The target is a protein from Actinomycetes annotated as a glutathione S-transferase, and the sequence here may be just one domain of it. The binding site is a largely hydrophobic stretch of strand, flanked by a short piece of helix and several loops. The binder is a nanobody (VHH).

Target sequence: MILHICPRDAWDPSAASYEGDTLATEGFIHCSPPDWVHVPATARFRGRTDLLVLEIDPALVDVPVVWEDGVPPSPDGRQFPHIYGPLPVSAVMTVSPYPPREDGSFPPLG

Starting nanobody: EVQLVESGGGLVQPGGSLRLSCAASGFTFSFTYMAWYRQAPGKGRELVAGISSSGSTKYADSVKGRFTISRDNAKNTLYLQMNSLRPEDTAVYYCAAFVKSPYNPFLSIPYWGQGTLVTVSS

This is the structural model for those sequences.
């Protein structure tokens, strides 16, 4: 199970695929393991109240999934899953709201 | 050792065509997801097109209807036919191979060629 965070407005469950905003600009979709998703969520989206978490089954993803350094690289060498192409909507198992805490940080999910 | 060698880039006028090739070695080509990426100066790498081992294709919206990815598994060669070229297609084009991890078959290890420059300019 790997997780992706996106604004509610970016998610269309009736579409065939999801690209997000980084596939065209960075070449892949950013994902996280469940136990670490709160770190990039807090760094990139502090205080946002419109976020969703997409739970993705990598066995159903028909484009490459690569575990490599994050952007920027984590100081402890932790690797993150990146999806190198359009994500089939059928690979998204669960979509959940991901609200921040009162201080704007995001809680761990794993 | 994985090697990917691109060729076919060059200078072309808007509306023109080019065909890129990527000669691959050092892995089982027929089992491997292959792709073309491009990178314009000062920009990140952008997916252009991908092709699965079974021949299923995906394209960036910006190139749909103009570019065609194909593979020849007998020759271990990946192709990109680029038609109706525009100045915005100017970039270094990279062949990519996503070789399945020996530790988890649902994960891949990316390998990149050196790139071939395509310039679309009058």
């Amino acid at each position: 199970m790997i997780l992706h965070i996106c604004p509610r407005d970016a998610w269309d469950p009736s579409a065939a695929s999801y690209e997000g905003d980084t596939l065209a600009t960075e070449g892949f979709i950013h994902c996280s393991p469940p136990d670490w998703v709160h770190v990039p969520a807090t760094a990139r989206f502090r205080g946002r109240t419109d976020l969703l978490v997409l739970e993705i089954d990598p066995a159903l993803v028909d484009v490459p999934v690569v575990w490599e350094d994050g952007v920027p690289p984590s100081p402890d060498g932790r690797q993150f899953p990146h999806i190198y192409g359009p994500l089939p909507v059928s690979a998204v198992m669960t979509v959940s709201p991901y609200p921040p805490r009162e201080d704007g940080s995001f809680p761990p999910l794993g | 050792e994985v090697q990917l060698v691109e060729s076919g880039g060059g200078l072309v006028q808007p509306g023109g065509s080019l065909r890129l090739s990527c000669a691959a070695s050092g892995f089982t080509f027929s089992f491997t997801y292959m792709a073309w990426y491009r990178q314009a100066p000062g920009k990140g790498r952008e997916l252009v097109a991908g092709i699965s081992s079974s021949g299923s294709t995906k394209y960036a919206d910006s190139v749909k209807g103009r570019f065609t990815i194909s593979r020849d598994n007998a020759k271990n060669t990946l192709y990109l036919q680029m038609n109706s070229l525009r100045p915005e297609d100017t970039a270094v084009y990279y062949c990519a191979a996503f070789v399945k991890s020996p530790y988890n078959p649902f994960l891949s290890i990316p390998y990149w060629g050196q790139g071939t420059l395509v310039t679309v300019s009058s």

Residues are numbered sequentially along each chain, without an antibody numbering scheme. All structures and outcomes here come from computational prediction, and none has been measured in an experiment.

The target's strand runs from Val65 to Glu68, just after a loop carrying Asp62, Val63 and Pro64. In the starting model, the nanobody's CDR3 lies along this strand and reaches Ala59 in the helix, while CDR1 and CDR2 meet the loop. Framework residues contact the target's Gly27 and Tyr84. Each variant is compared with the baseline, the best design up to that point, which at first is the starting nanobody.

Swapping phenylalanine 98 to isoleucine in CDR3 is predicted to be harmful. The phenylalanine ring rests against the target's Pro64, Val66 and Tyr84, a nonpolar patch well suited to a flat aromatic group. With isoleucine, the model cannot place the binder reliably, so there are no new contacts to compare. A smaller, branched side chain may be unable to span the patch. Phe98 stays.

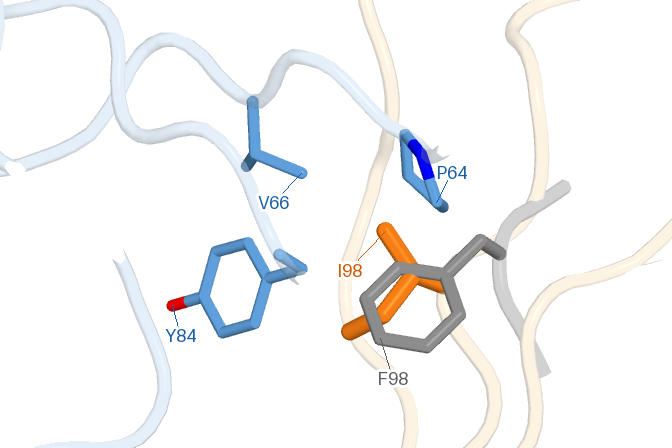
Phenylalanine 98 to isoleucine, with the old side chain in gray, the new one in orange, and the target's Pro64, Val66 and Tyr84 in blue. Only one of the repeated predictions is pictured each time, with dashes for its possible hydrogen bonds; the text goes by what most predictions agree on, which may be fewer bonds.

Changing serine 108 to tyrosine, also in CDR3, leaves predicted binding about the same. The serine's backbone forms a hydrogen bond with the backbone of the target's Val65. Tyrosine only grazes Val65 and Val66, and the neighbouring binder residue, Leu107, loses its contact with Val65. The large ring appears to find little useful surface, and Ser108 is kept.

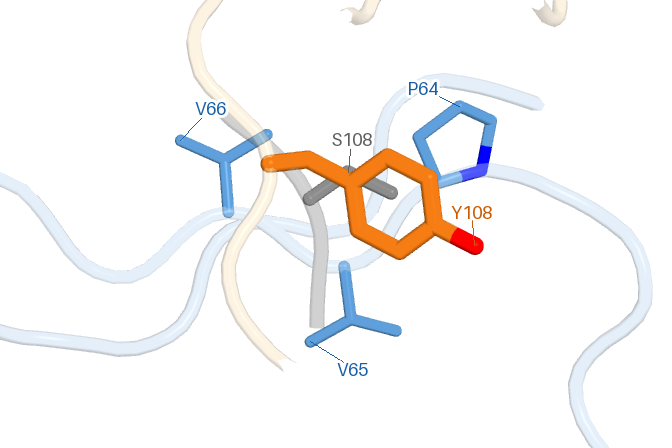
Serine 108 to tyrosine, beside the target's Pro64, Val65 and Val66.

The swap of phenylalanine 106 to tryptophan is predicted to be harmless, with no gain. This CDR3 residue sits against Ala59 in the target's helix, and the larger indole reaches Pro58 as well. Covering more of the helix does not seem to be an advantage in itself, so the baseline is unchanged.

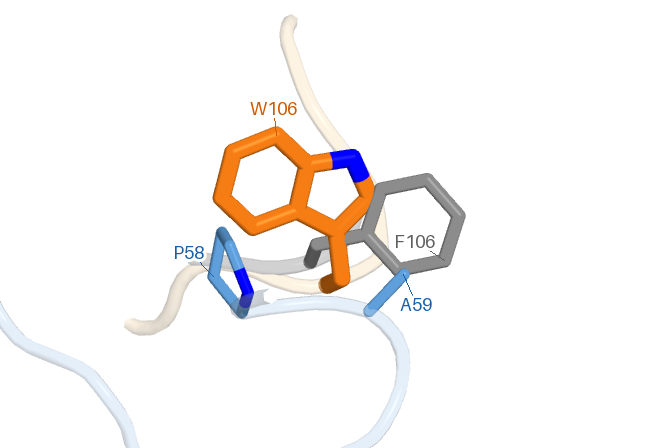
Phenylalanine 106 to tryptophan, with the target's Pro58 and Ala59.

With leucine 107 changed to isoleucine, the nanobody is predicted to bind much more tightly. Leucine at this CDR3 position touches the target's Val65 and Trp67, whereas isoleucine touches only Trp67, so the contacts alone do not explain the gain. Isoleucine is the same size but branches closer to the backbone, and it may sit more comfortably against the tryptophan ring. This variant becomes the baseline.

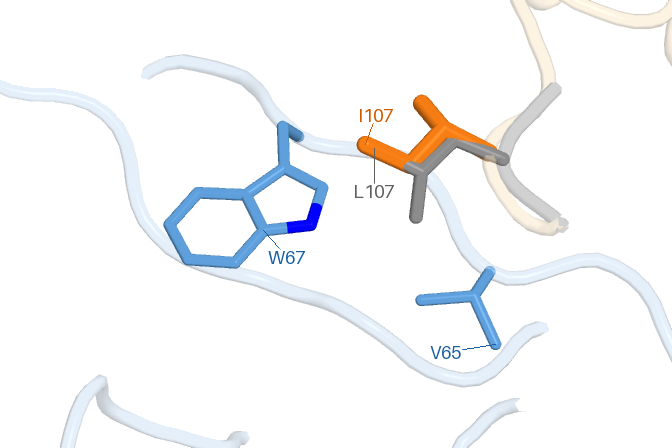
Leucine 107 to isoleucine, next to the target's Val65 and Trp67.

Predicted binding is far weaker after a swap of phenylalanine 98 to leucine. The ring's contacts with the target's Pro64, Val66 and Tyr84 give way to a complex too uncertain to interpret. Leucine is strongly hydrophobic, which suggests that this patch needs a particular size or shape as well as a nonpolar partner. The swap is dropped.

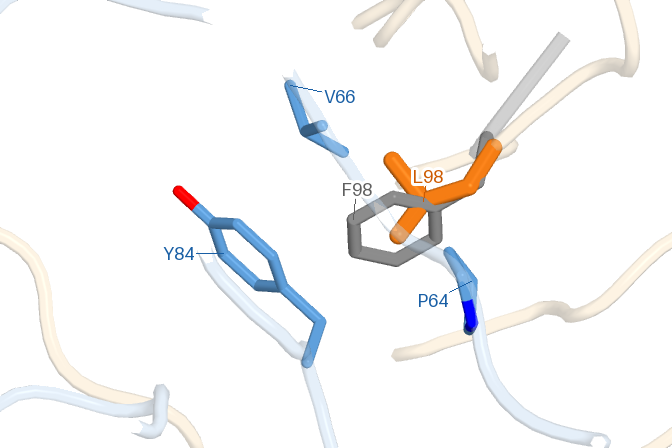
Phenylalanine 98 to leucine, shown with Pro64, Val66 and Tyr84 of the target.

Swapping isoleucine 107 to phenylalanine makes little difference to the modelled interaction. The ring keeps the contact with the target's Trp67 and adds Pro58 and Val65. Since phenylalanine does about as well as isoleucine, neither branching near the backbone nor avoiding Val65 can fully account for the advantage over leucine. Each may have its own way of fitting against Trp67. The baseline retains Ile107.

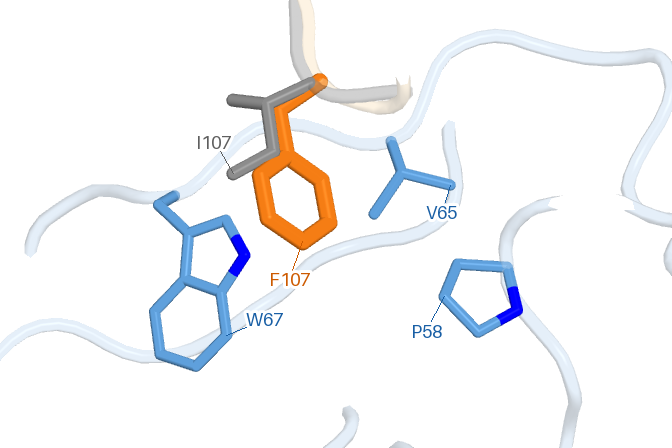
Isoleucine 107 to phenylalanine, with the target's Pro58, Val65 and Trp67.

Changing proline 110 to alanine, near the end of CDR3, is predicted to be harmless. Both residues lie against the target's Val66. Elsewhere, the binder's Phe106 gains a contact with the target's Pro58, and the binder's Asp61 is no longer near the like charge of the target's Glu19. These shifts bring no net benefit, but the proline ring seems dispensable. Pro110 remains in the baseline.

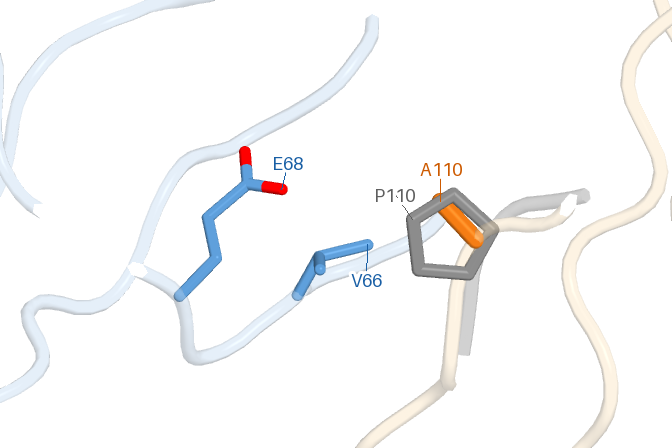
Proline 110 to alanine, near the target's Val66 and Glu68.

When the swap of phenylalanine 98 to isoleucine is made on the baseline carrying Ile107, the variant is predicted to bind far worse. Once again, removing the ring that meets the target's Pro64, Val66 and Tyr84 leaves no dependable binding geometry. The improvement at position 107 evidently cannot make up for that loss, and Phe98 is retained.

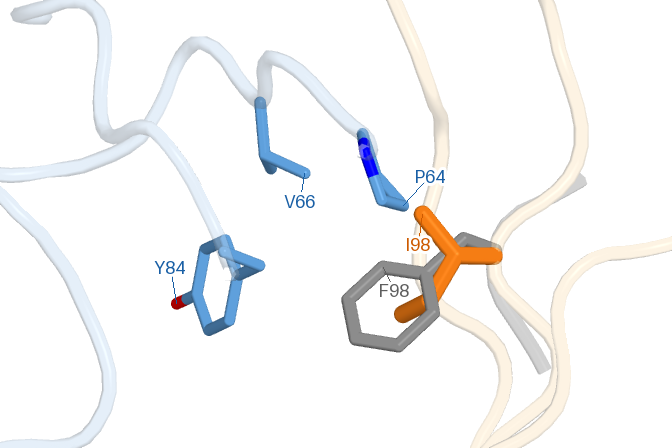
Phenylalanine 98 to isoleucine, alongside the target's Pro64, Val66 and Tyr84.

Swapping phenylalanine 98 to tyrosine makes the modelled interaction much weaker. Tyrosine adds only a hydroxyl to the ring that contacts the target's Pro64, Val66 and Tyr84, yet the binder's placement becomes uncertain. The hydroxyl may lack room, or be buried without a hydrogen-bond partner. Taken with isoleucine and leucine, this suggests a snug site that needs a side chain both flat and nonpolar. The baseline stands.

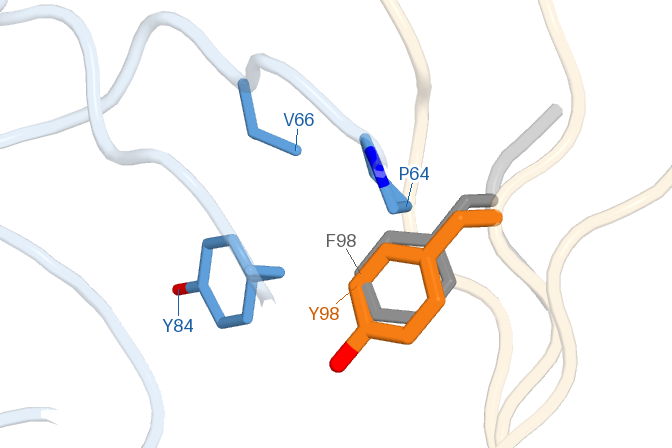
Phenylalanine 98 to tyrosine, with target residues Pro64, Val66 and Tyr84.

The variant taking serine 108 to proline is predicted to bind more weakly. The backbone hydrogen bond to the target's Val65 disappears, leaving only glancing contact with Pro64, Val65 and Val66, and the binder's Phe106 comes away from the target's Ala59. Proline has no amide hydrogen and restricts the backbone, so it may disturb the path of CDR3 in a way that the tolerated tyrosine does not. Ser108 stays.

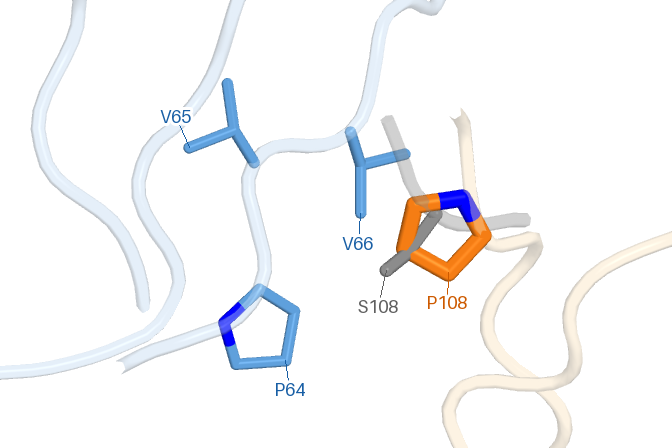
Serine 108 to proline, beside Pro64, Val65 and Val66 of the target.

In CDR2, changing lysine 58 to alanine leaves predicted binding essentially unchanged. Lysine forms a salt bridge with the target's Asp62 and lies against Val63 and Pro86. Alanine keeps only the Pro86 contact, while the binder's Leu47 gains one with the target's Leu23. Either the salt bridge is worth little, as is common when charges are exposed to water, or the new contact offsets its loss. The swap is not carried forward.

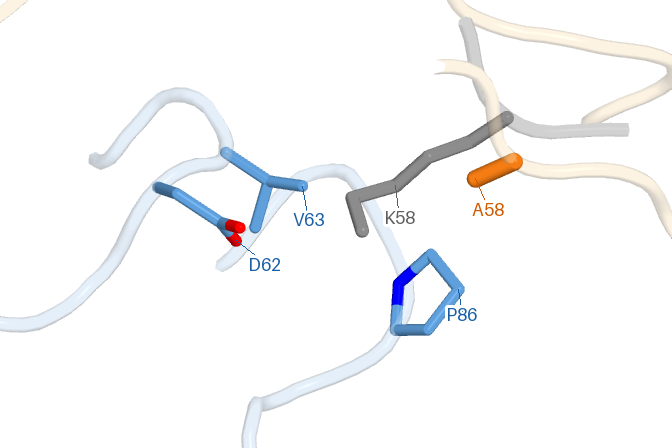
Lysine 58 to alanine, with the target's Asp62, Val63 and Pro86.

Swapping lysine 58 to valine is predicted to be helpful. Like alanine, valine gives up the salt bridge to the target's Asp62 and the contact with Val63, and retains Pro86. The difference may lie in how well that remaining contact is made: valine offers the proline ring more nonpolar surface than alanine does, without lysine's flexibility or charge. Val58 joins Ile107 in the baseline.

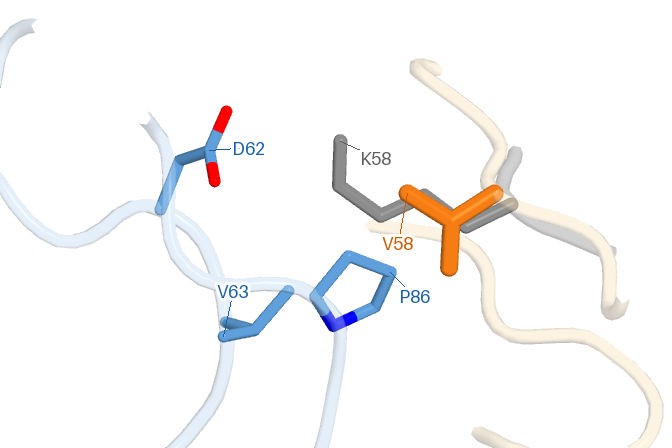
Lysine 58 to valine, near Asp62, Val63 and Pro86 of the target.

The modelled interaction gets stronger on changing phenylalanine 106 to leucine. Both side chains rest on the target's Ala59, so no new contact accounts for the result. Given that the bulkier tryptophan brings no gain, a compact aliphatic group may simply suit this small helical surface better than a ring. Leu106 is carried forward with Val58 and Ile107.

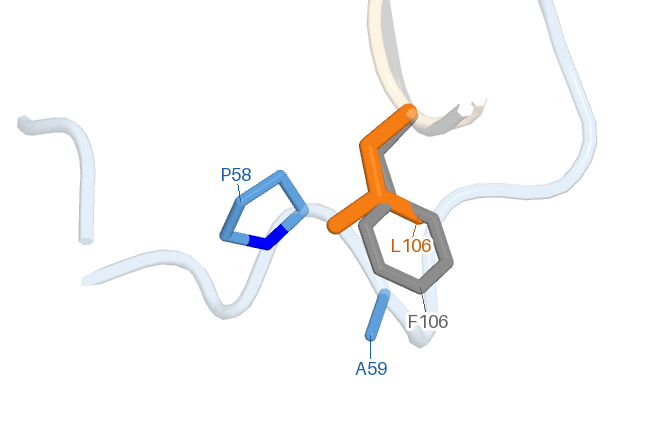
Phenylalanine 106 to leucine, next to the target's Pro58 and Ala59.

In CDR1, the swap of tyrosine 33 to glutamine is predicted to be very harmful. Tyrosine covers the target's Val63 and Pro64, while glutamine reaches only Pro64. The binder's Asp61 also ceases to sit near the target's Glu19, but any relief of repulsion is not enough to compensate. A flexible polar amide is probably a poor replacement for a broad ring on this nonpolar surface. Tyr33 is kept.

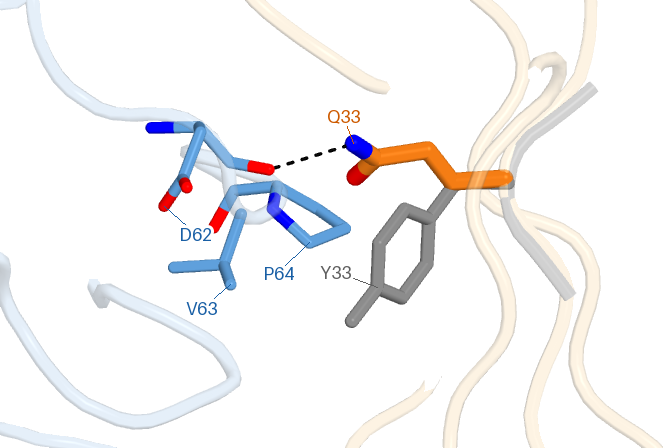
Tyrosine 33 to glutamine, with the target's Asp62, Val63 and Pro64.

With leucine 106 swapped to methionine, predicted binding is weaker. The contact with the target's Ala59 persists, so the contacts give no clear reason. Methionine is longer, unbranched and more flexible, and may settle less well against so small a partner. The baseline keeps Leu106.

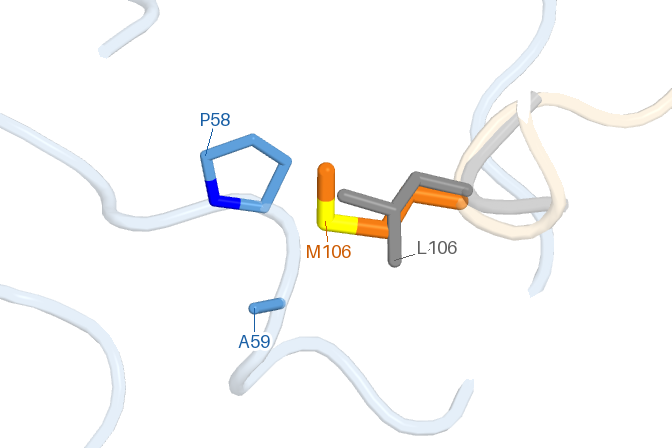
Leucine 106 to methionine, shown with Pro58 and Ala59 of the target.

Changing tyrosine 33 to histidine gives a variant that is predicted to bind worse. Histidine touches the target's Val63 and Pro64 just as tyrosine does, but its ring is smaller and more polar. The loss is milder than with glutamine, which fits the idea that a ring helps here and a larger, more hydrophobic ring helps more. The swap is set aside.

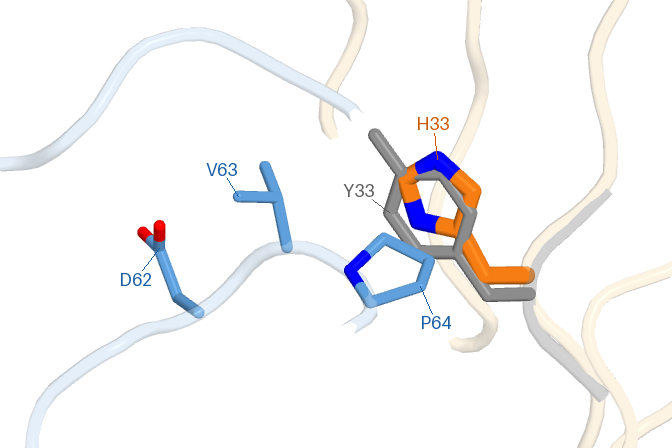
Tyrosine 33 to histidine, beside the target's Asp62, Val63 and Pro64.

Swapping tyrosine 33 to phenylalanine is predicted to be harmless. The contacts with the target's Val63 and Pro64 survive removal of the hydroxyl, which points to the six-membered ring as the useful part. At binder position 98, by contrast, the same hydroxyl makes a large difference. With no predicted gain, Tyr33 stays.

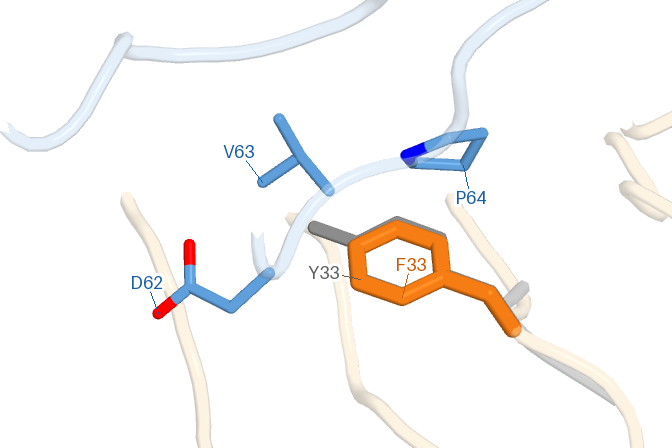
Tyrosine 33 to phenylalanine, with target residues Asp62, Val63 and Pro64.

Predicted binding holds steady on changing serine 54 to glycine in CDR2. Neither residue makes a consistent contact with the target, and the extra backbone freedom of glycine seems to matter little. The baseline is unchanged.

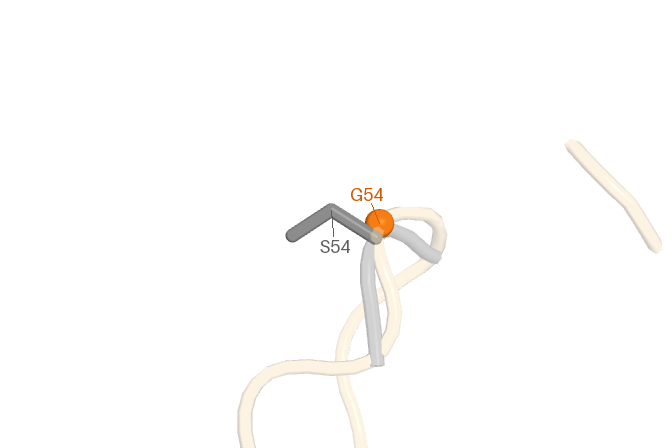
Serine 54 to glycine, with no target residue close enough to be drawn.

The best design overall carries lysine 58 to valine, phenylalanine 106 to leucine and leucine 107 to isoleucine. It is predicted to bind far better than the starting nanobody, and its interface is modelled with moderate confidence.

Final nanobody: EVQLVESGGGLVQPGGSLRLSCAASGFTFSFTYMAWYRQAPGKGRELVAGISSSGSTVYADSVKGRFTISRDNAKNTLYLQMNSLRPEDTAVYYCAAFVKSPYNPLISIPYWGQGTLVTVSS

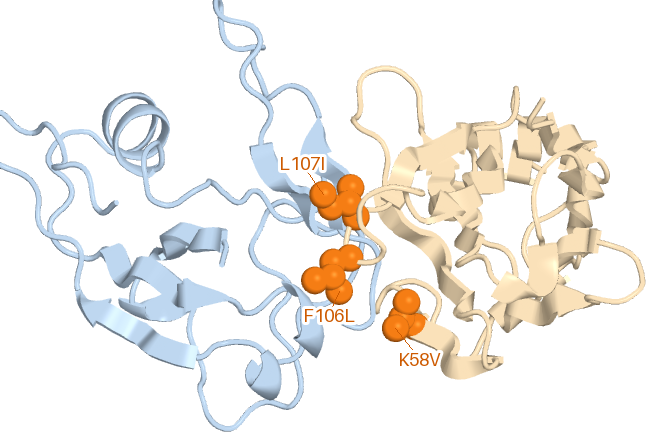
The whole final complex, with the target in pale blue, the binder in pale orange, and the side chains that differ from the start as orange spheres.

Against this target, the predictions favor well-fitted hydrophobic side chains, with aromatic rings at binder positions 98 and 33 carrying the interface. Position 98 needs phenylalanine against the target's Pro64, Val66 and Tyr84. Position 33 takes tyrosine or phenylalanine over Val63 and Pro64. Around these, the favored choices are isoleucine or phenylalanine at 107 against the target's Trp67, leucine at 106 against Ala59, and valine at 58 against Pro86, even at the cost of a salt bridge. The binder tolerates tyrosine at 108, alanine at 110 and glycine at 54.

The framework contacts persist in the final model, but no variant tests them directly. The binder's Tyr37 and Arg45 form hydrogen bonds with the backbone of the target's Gly27, and its Tyr37 and Trp112 lie against the target's Tyr84. Its Asp61 remains near the target's Glu19, a pairing of like charges whose cost is unknown.

The predictions argue against isoleucine, leucine or tyrosine at 98, glutamine or histidine at 33, methionine at 106, and proline at 108, where the binder's backbone pairs with the target's strand. They also give no reason to add bulk just to reach more of the target, since side-chain shape appears to matter more at this site.